Researcher: The target is a DRBM domain-containing protein from Sistotremastrum: MPGQTEWQRFQALIRAHQFQTDDYLNKLNELAQQNHINLTWNDTSDGPSHDKLWQSYPTVGGEALGKFLQAAANRQAARGLSAREVYSQIRGL

The starting nanobody, numbered sequentially along its chain, is: EVQLVESGGGVVQPGGSLRLSCVASRIDYRIDGVAWYRQTPGNQRDWLATITYGGTTFYADSVKGRFTVSRDNAKNTVYLQMNSLRPEDTALYYCRDLVKNYWGQGTLVTVSS

Modelled complex:
């Protein structure tokens, strides 16, 4: 049986840690850093210049997690919504 | 108010193909990132595929190689091409707008011999 992927290990860490704030982006980044999980965020901007949207999704241990893609008016907001999606889905909220 | 509307569902034989469409109910609403889901009775909705406004795609392992998500931004339409259909693909199929979190009402796909 192969060992756990980094994404599987990160899921277990998320299940074990209830965040006490709604700053999910910073909390996921902190959790990953503290546990040597390679978490990065992929951002793109799309749409017409007057209504441009940012889309963000995470990559964990080289695995692109498009399931958690979210969009918003700016990069940090899109990352924040994507982080919230990760936390909520993994914890069953 | 904006609604997403799925269409193209129906009954097909195993090994058959269907193309689903996802449109907005209002012409002034730009569809952005879209994800396709499906649901069988008694189960949660399963994620199948995502396409960004710019055309980047992601697929669940269960449908990779058989399903293709695409879009035509001039028509404000997202498609799900489903090939090599199997009985376990029988479900209600939904599109979801990932910016505003709008859902469609679903279109039924039945794969039976």
């Amino acid at each position: 049986m192969p060992g756990q992927t980094e994404w599987q290990r990160f899921q277990a860490l998320i299940r074990a840690h209830q965040f006490q704030t709604d700053d999910y982006l910073n909390k996921l980044n902190e959790l990953a850093q503290q546990n040597h999980i390679n978490l990065t965020w992929n951002d793109t901007s799309d749409g017409p210049s007057h209504d441009k949207l940012w889309q963000s999704y995470p990559t964990v241990g080289g695995e692109a997690l498009g399931k958690f893609l979210q969009a918003a008016a700016n990069r940090q907001a899109a990352r924040g919504l994507s982080a919230r999606e990760v936390y909520s889905q993994i914890r069953g909220l | 108010e904006v609604q997403l509307v799925e269409s193209g569902g129906g009954v097909v034989q195993p090994g058959g193909s269907l193309r689903l469409s996802c449109v907005a109910s209002r012409i002034d609403y730009r569809i952005d990132g879209v994800a396709w889901y499906r649901q069988t009775p008694g189960n949660q909705r399963d994620w199948l595929a995502t396409i960004t406004y710019g055309g980047t795609t992601f697929y669940a392992d269960s449908v990779k190689g058989r399903f293709t998500v695409s879009r035509d931004n001039a028509k404000n339409t997202v498609y799900l091409q489903m090939n090599s259909l199997r009985p376990e693909d029988t479900a209600l199929y939904y599109c979801r707008d990932l910016v505003k979190n709008y859902w469609g009402q679903g279109t039924l796909v039945t794969v039976s011999s």

Modeller: All the structures and binding outcomes here come from computation, not from measurement.

Researcher: What happens in the first trial, with G54N, F58Y and L98T?

Modeller: Predicted binding is much weaker. In the starting design, our baseline, the binder's CDR2 uses Gly54 for a backbone hydrogen bond to target Asp46, and Phe58 to pack against target Tyr57, Gly66 and Leu69. Leu98 in CDR3 only grazes the target. The variant has no reliable pose, and the three edits cannot be separated.

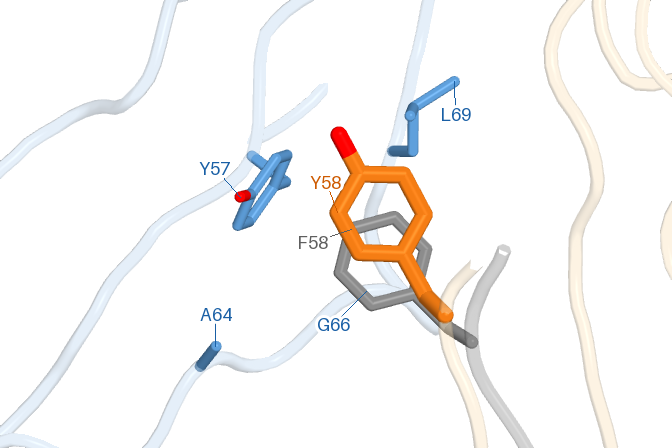
F58Y beside target Tyr57, Gly66 and Leu69, with the old side chain gray, the new one orange and target residues blue. Only one of the repeated predictions is pictured each time, with dashes for its possible hydrogen bonds; a bond that most other predictions lack is treated as absent in the text.

Researcher: And L98F by itself?

Modeller: Predicted affinity decreases. The binder's Leu98 brushes target Leu69, Gln70 and Ala71, but with phenylalanine the complex cannot be placed confidently. Light contact may not mean there is room for a rigid ring.

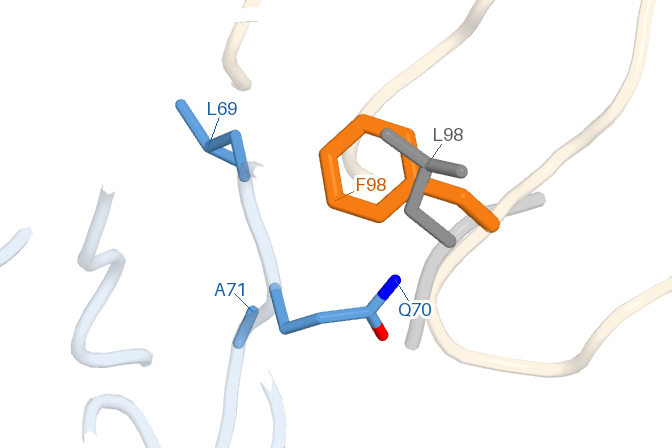
L98F with target Leu69, Gln70 and Ala71.

Researcher: What does D32K do in CDR1?

Modeller: The modelled interaction gets stronger. Lysine keeps the aspartate's packing on target Leu53 and adds a salt bridge to target Asp51, which the binder's Arg30 gives up. Binder Tyr53 also gains contact with Leu53. A long, positive side chain probably suits this spot because it can lie along the leucine and still reach the acid. D32K joins the baseline.

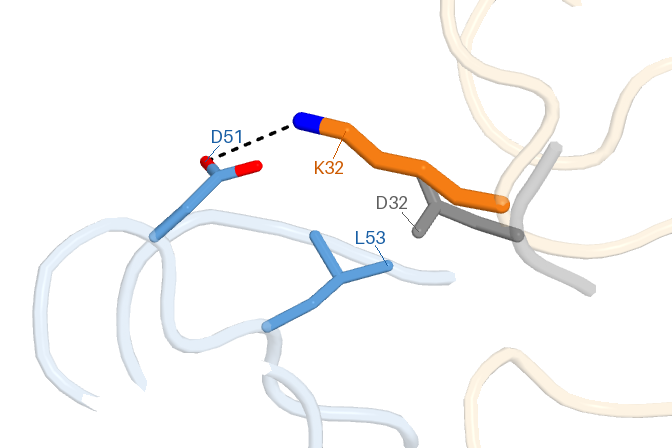
D32K with target Asp51 and Leu53.

Researcher: How do G33S, F58H and N101G fare together?

Modeller: Predicted binding is improved, and all three are carried forward. In CDR1, Ser33 lightly touches target Leu53, Gln55 and Ala71, where glycine had no stable contact. His58 stays on target Tyr57 and Leu69 but leaves Gly66, and Gly101 in CDR3 loses the asparagine's hydrogen bond to target Gln70. These contacts don't explain the gain, and no one edit can take the credit.

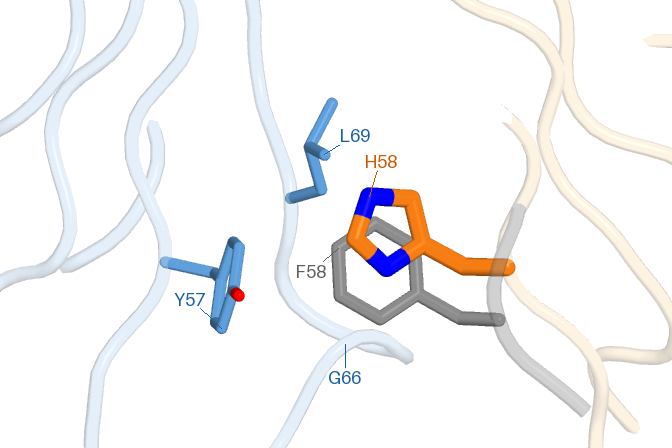
F58H with target Tyr57, Gly66 and Leu69.

Researcher: What about V99F in CDR3?

Modeller: Predicted binding is essentially unchanged, so the baseline keeps valine. Valine packs on target Leu53, and the larger ring extends to Ala72 and Ala71 as well. The binder's His58 also picks up target Gly66, and its Leu98 settles against Leu69. The ring seems to fit, but more contact brings no clear benefit here.

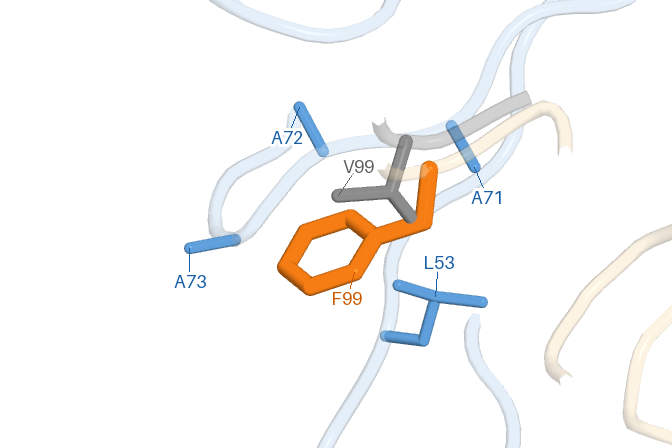
V99F with target Leu53, Ala71, Ala72 and Ala73.

Researcher: Suppose the binder regains its original ring, with H58F?

Modeller: Predicted affinity stays about level, and His58 remains. Both rings rest on target Tyr57, with histidine also touching Leu69 and phenylalanine Gly66. Either flat side chain appears to serve.

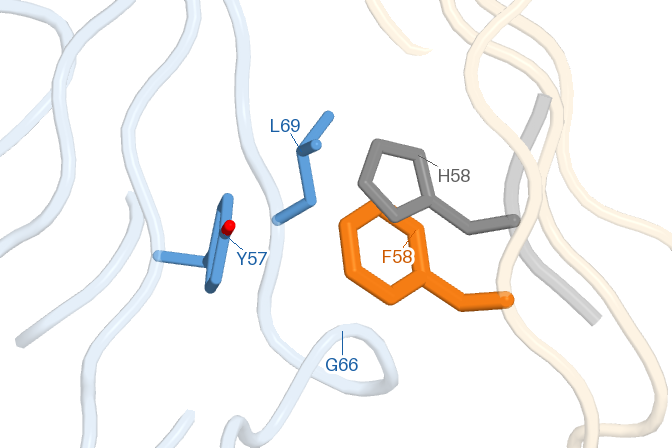
H58F with target Tyr57, Gly66 and Leu69.

Researcher: And if H58F comes with G54R?

Modeller: The modelled interface deteriorates sharply. Arg54 merely skims target Ser45 and Asp46, without the glycine's backbone hydrogen bond. The binder's Lys32 loses its salt bridge to Asp51, and its Tyr53 comes away from target Gly47 and Leu53. Phe58 packs as in the previous trial, where it was neutral, so G54R is the likely cause. A bulky residue may disturb how this loop sits. Neither edit is kept.

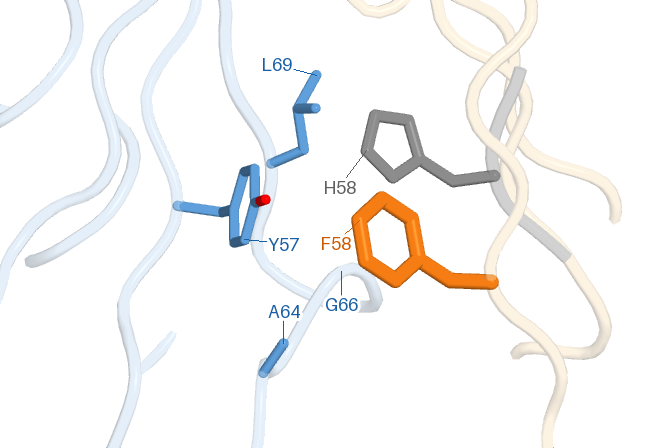
H58F with target Tyr57, Ala64, Gly66 and Leu69.

Researcher: What comes of pairing T52D, in CDR2, with V99F?

Modeller: Predicted affinity increases, and both enter the baseline. Phe99 again covers target Leu53, Ala71 and Ala72, with the same added packing from binder His58 and Leu98. V99F alone was neutral, which points to T52D or the combination. Yet Asp52, while still against target Gln55, trades the threonine's hydrogen bond to Asp46 for a like charge near that residue. That would normally be unfavorable, so the contacts leave the gain unexplained.

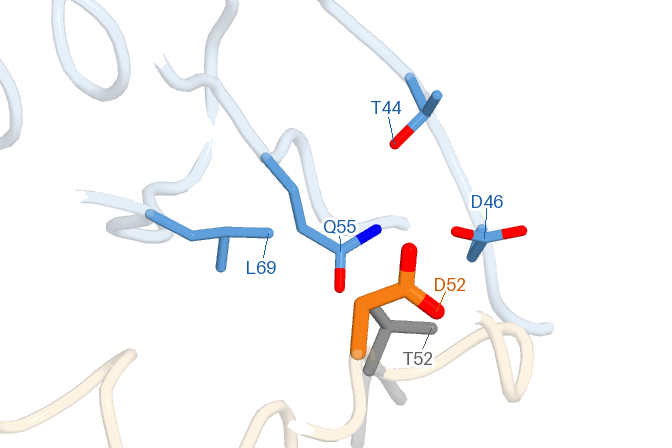
T52D with target Thr44, Asp46, Gln55 and Leu69.

Researcher: Where do Y29S, H58F and G101N take the design?

Modeller: Predicted binding is stronger, and this becomes the baseline. Asn101 restores the hydrogen bond to target Gln70. Position 29 in CDR1 has no lasting contact with either side chain, and Phe58 packs on target Tyr57 and Gly66 just as His58 did. The binder's framework Trp47 loses contact with Gly66. The restored bond is a plausible contributor, but this trial does not isolate it.

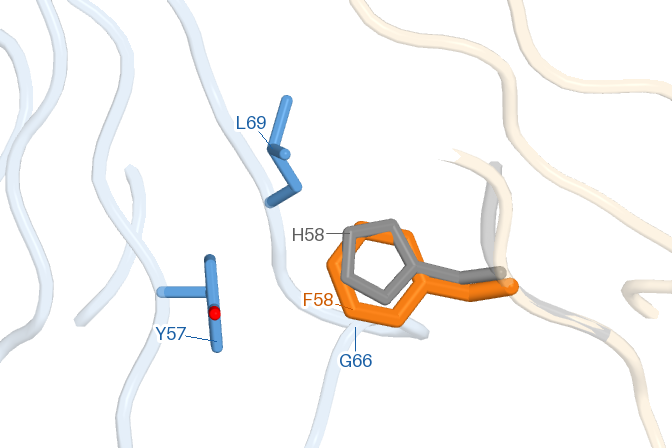
H58F with target Tyr57, Gly66 and Leu69.

Researcher: How does F58L compare?

Modeller: Predicted affinity decreases steeply, so Phe58 stays. Leucine still touches target Tyr57 and Gly66, and binder Trp47 regains Gly66. Further along CDR2, however, Tyr53 loses its packing on target Gly47 and its backbone hydrogen bond to Gln55, while Asp52 is no longer close to Asp46. I infer that a flat ring at 58 helps seat the loop in a way that a branched hydrophobic chain does not.

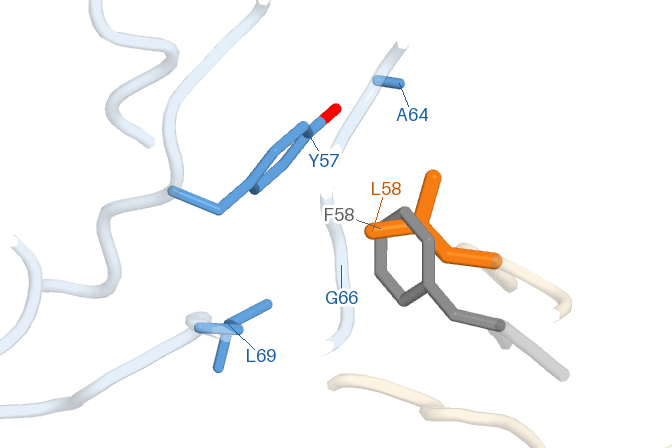
F58L with target Tyr57, Ala64, Gly66 and Leu69.

Researcher: What is the result of S33R with T50I?

Modeller: The modelled interaction gets much weaker, and the baseline holds. There, the binder's Ser33 now hydrogen-bonds to target Gln55, and Thr50 in CDR2 just reaches target Gly66 and Leu69. With the edits, no dependable pose emerges. Arginine may crowd the space that serine fills, though isoleucine could also be responsible.

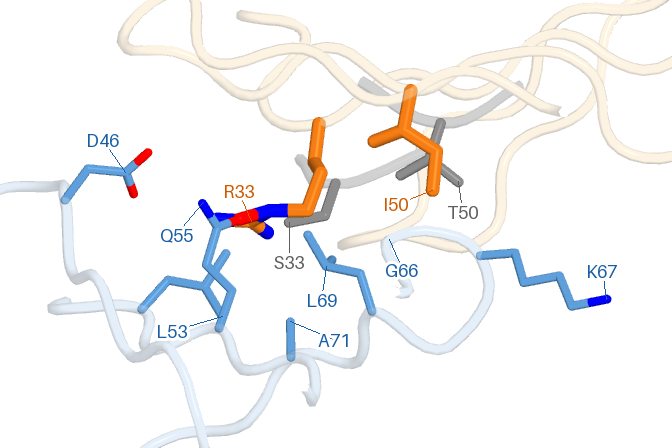
S33R and T50I amid target Leu53, Gln55, Gly66 and Leu69.

Researcher: And all three of S33R, T50I and F58L?

Modeller: Predicted binding is again greatly reduced. The pose is too uncertain to say what replaces the binder's Ser33 bond to Gln55 or its Phe58 packing on Tyr57 and Gly66. The pair and the single edit were each unfavorable, and nothing suggests that they compensate for one another.

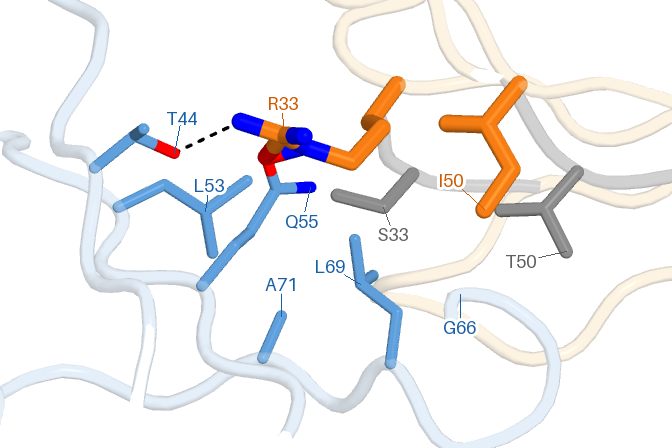
S33R and T50I with target Thr44, Leu53, Gln55, Gly66, Leu69 and Ala71.

Researcher: Binder Tyr53 lies against target Asp46. What does Y53R do?

Modeller: Predicted binding is weaker, so tyrosine is retained. Arginine forms a salt bridge with Asp46 and a hydrogen bond to its backbone. It keeps the packing on target Asp46 and Leu53 and the backbone bond to Gln55. But the contact with Gly47 goes, binder Lys32 loses its bridge to Asp51, and Asp52 no longer sits near Asp46. The new ion pair apparently does not make up for the lost ring packing and the lost bridge.

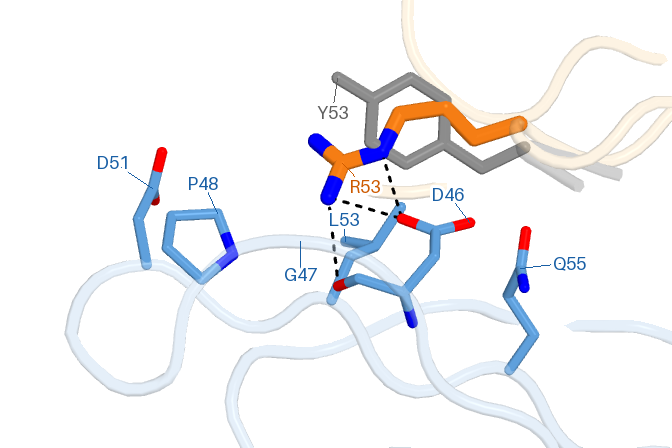
Y53R with target Asp46, Gly47, Asp51, Leu53 and Gln55.

Researcher: What about F58N together with F99L?

Modeller: Predicted affinity falls a long way, leaving the baseline as it is. The binder gives up the ring on target Tyr57 and Gly66 and the ring on Leu53, Ala71 and Ala72, and no trustworthy pose remains. Valine was tolerated at 99 earlier, whereas leucine at 58 was costly, so I suspect F58N more, without being able to separate them.

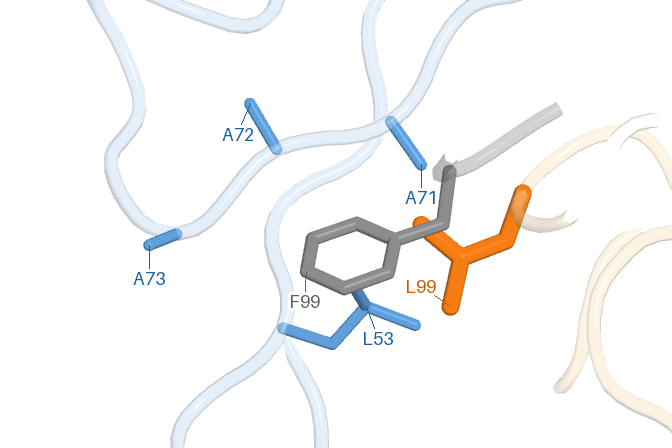
F99L with target Leu53, Ala71, Ala72 and Ala73.

Researcher: How does the design respond to Y53D, G54V and R96G?

Modeller: The modelled interface deteriorates badly, and none is adopted. The edits remove the binder's Tyr53 ring, put an acid near target Asp46, add a branched side chain where Gly54 bonds to Asp46, and delete the CDR3 arginine that pairs with target Glu85. Any of these could matter, and the pose is too doubtful to tell which.

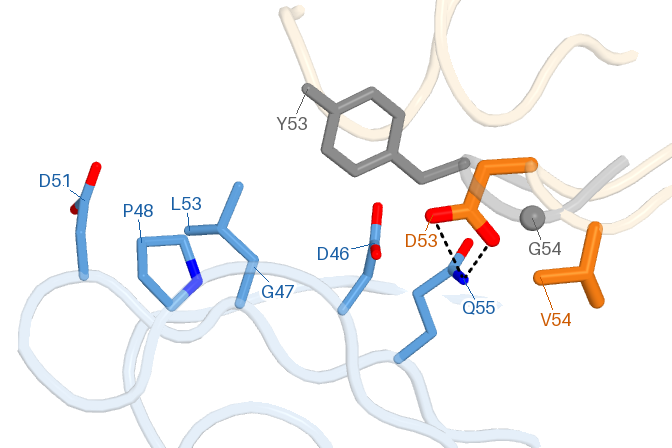
Y53D and G54V with target Asp46, Gly47, Leu53 and Gln55.

Researcher: And K32Y, Y53I and G54R?

Modeller: Predicted binding is reduced. Tyr32 still packs on target Leu53 but cannot form the salt bridge to Asp51. Ile53 keeps the Asp46 contact and the backbone bond to Gln55, yet loses Gly47 and Leu53. This time Arg54 makes a salt bridge with Asp46, in place of the glycine's backbone bond, and binder Asp52 leaves Asp46 and hydrogen-bonds to Gln55. As with Y53R, a bridge to Asp46 seems insufficient to offset the losses, so the baseline stands.

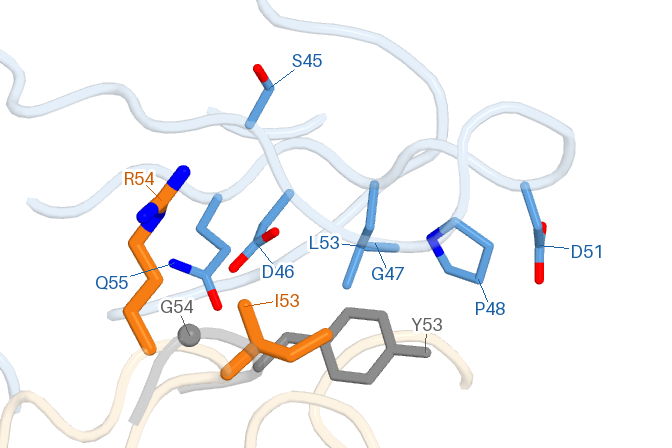
Y53I and G54R with target Asp46, Gly47, Asp51, Leu53 and Gln55.

Researcher: Which design is best overall?

Modeller: The one from the ninth trial, which differs from the start by Y29S, D32K, G33S, T52D and V99F. Its predicted binding is far stronger than the starting design's, and its interface is modelled with confidence. The sequence is: EVQLVESGGGVVQPGGSLRLSCVASRIDSRIKSVAWYRQTPGNQRDWLATIDYGGTTFYADSVKGRFTVSRDNAKNTVYLQMNSLRPEDTALYYCRDLFKNYWGQGTLVTVSS

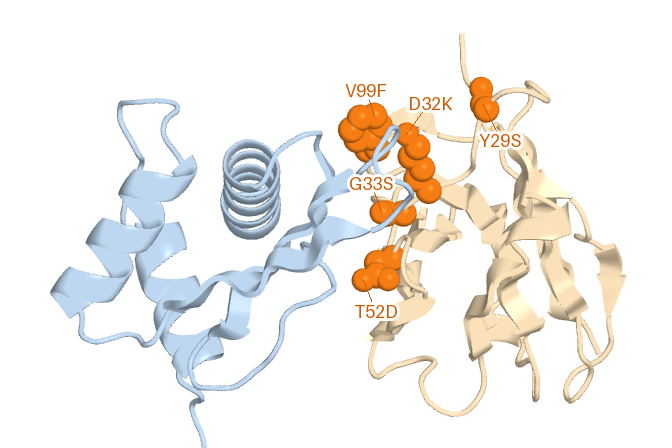
The final complex, with the target pale blue, the binder pale orange and the side chains that differ from the start as orange spheres.

Researcher: What does this target want from a binder?

Modeller: The predictions favor lysine at binder position 32, lying over target Leu53 and pairing with Asp51. In CDR2 they favor tyrosine at 53 against target Asp46, Gly47 and Leu53, glycine at 54 with its backbone bonded to Asp46, and a flat ring, phenylalanine or histidine, at 58 on Tyr57. A small polar serine at 33 bonds to Gln55, though it was never varied alone. Asp52 with Phe99 is favored too, despite the nearby negative charge on Asp46.

In the best model, CDR3 supplies Arg96 for target Glu85, the Leu98 backbone for Ala71, hydrophobic Phe99 for Leu53, Ala71 and Ala72, and Asn101 for Gln70. Framework Trp47 rests on target Lys67.

The predictions disfavor leucine at 58, phenylalanine at 98 and arginine at 53. Every variant that replaced Gly54 or combined Arg33 with Ile50 also fared worse. Added contacts or a new salt bridge are not enough to expect stronger binding, especially when existing contacts are lost along the way.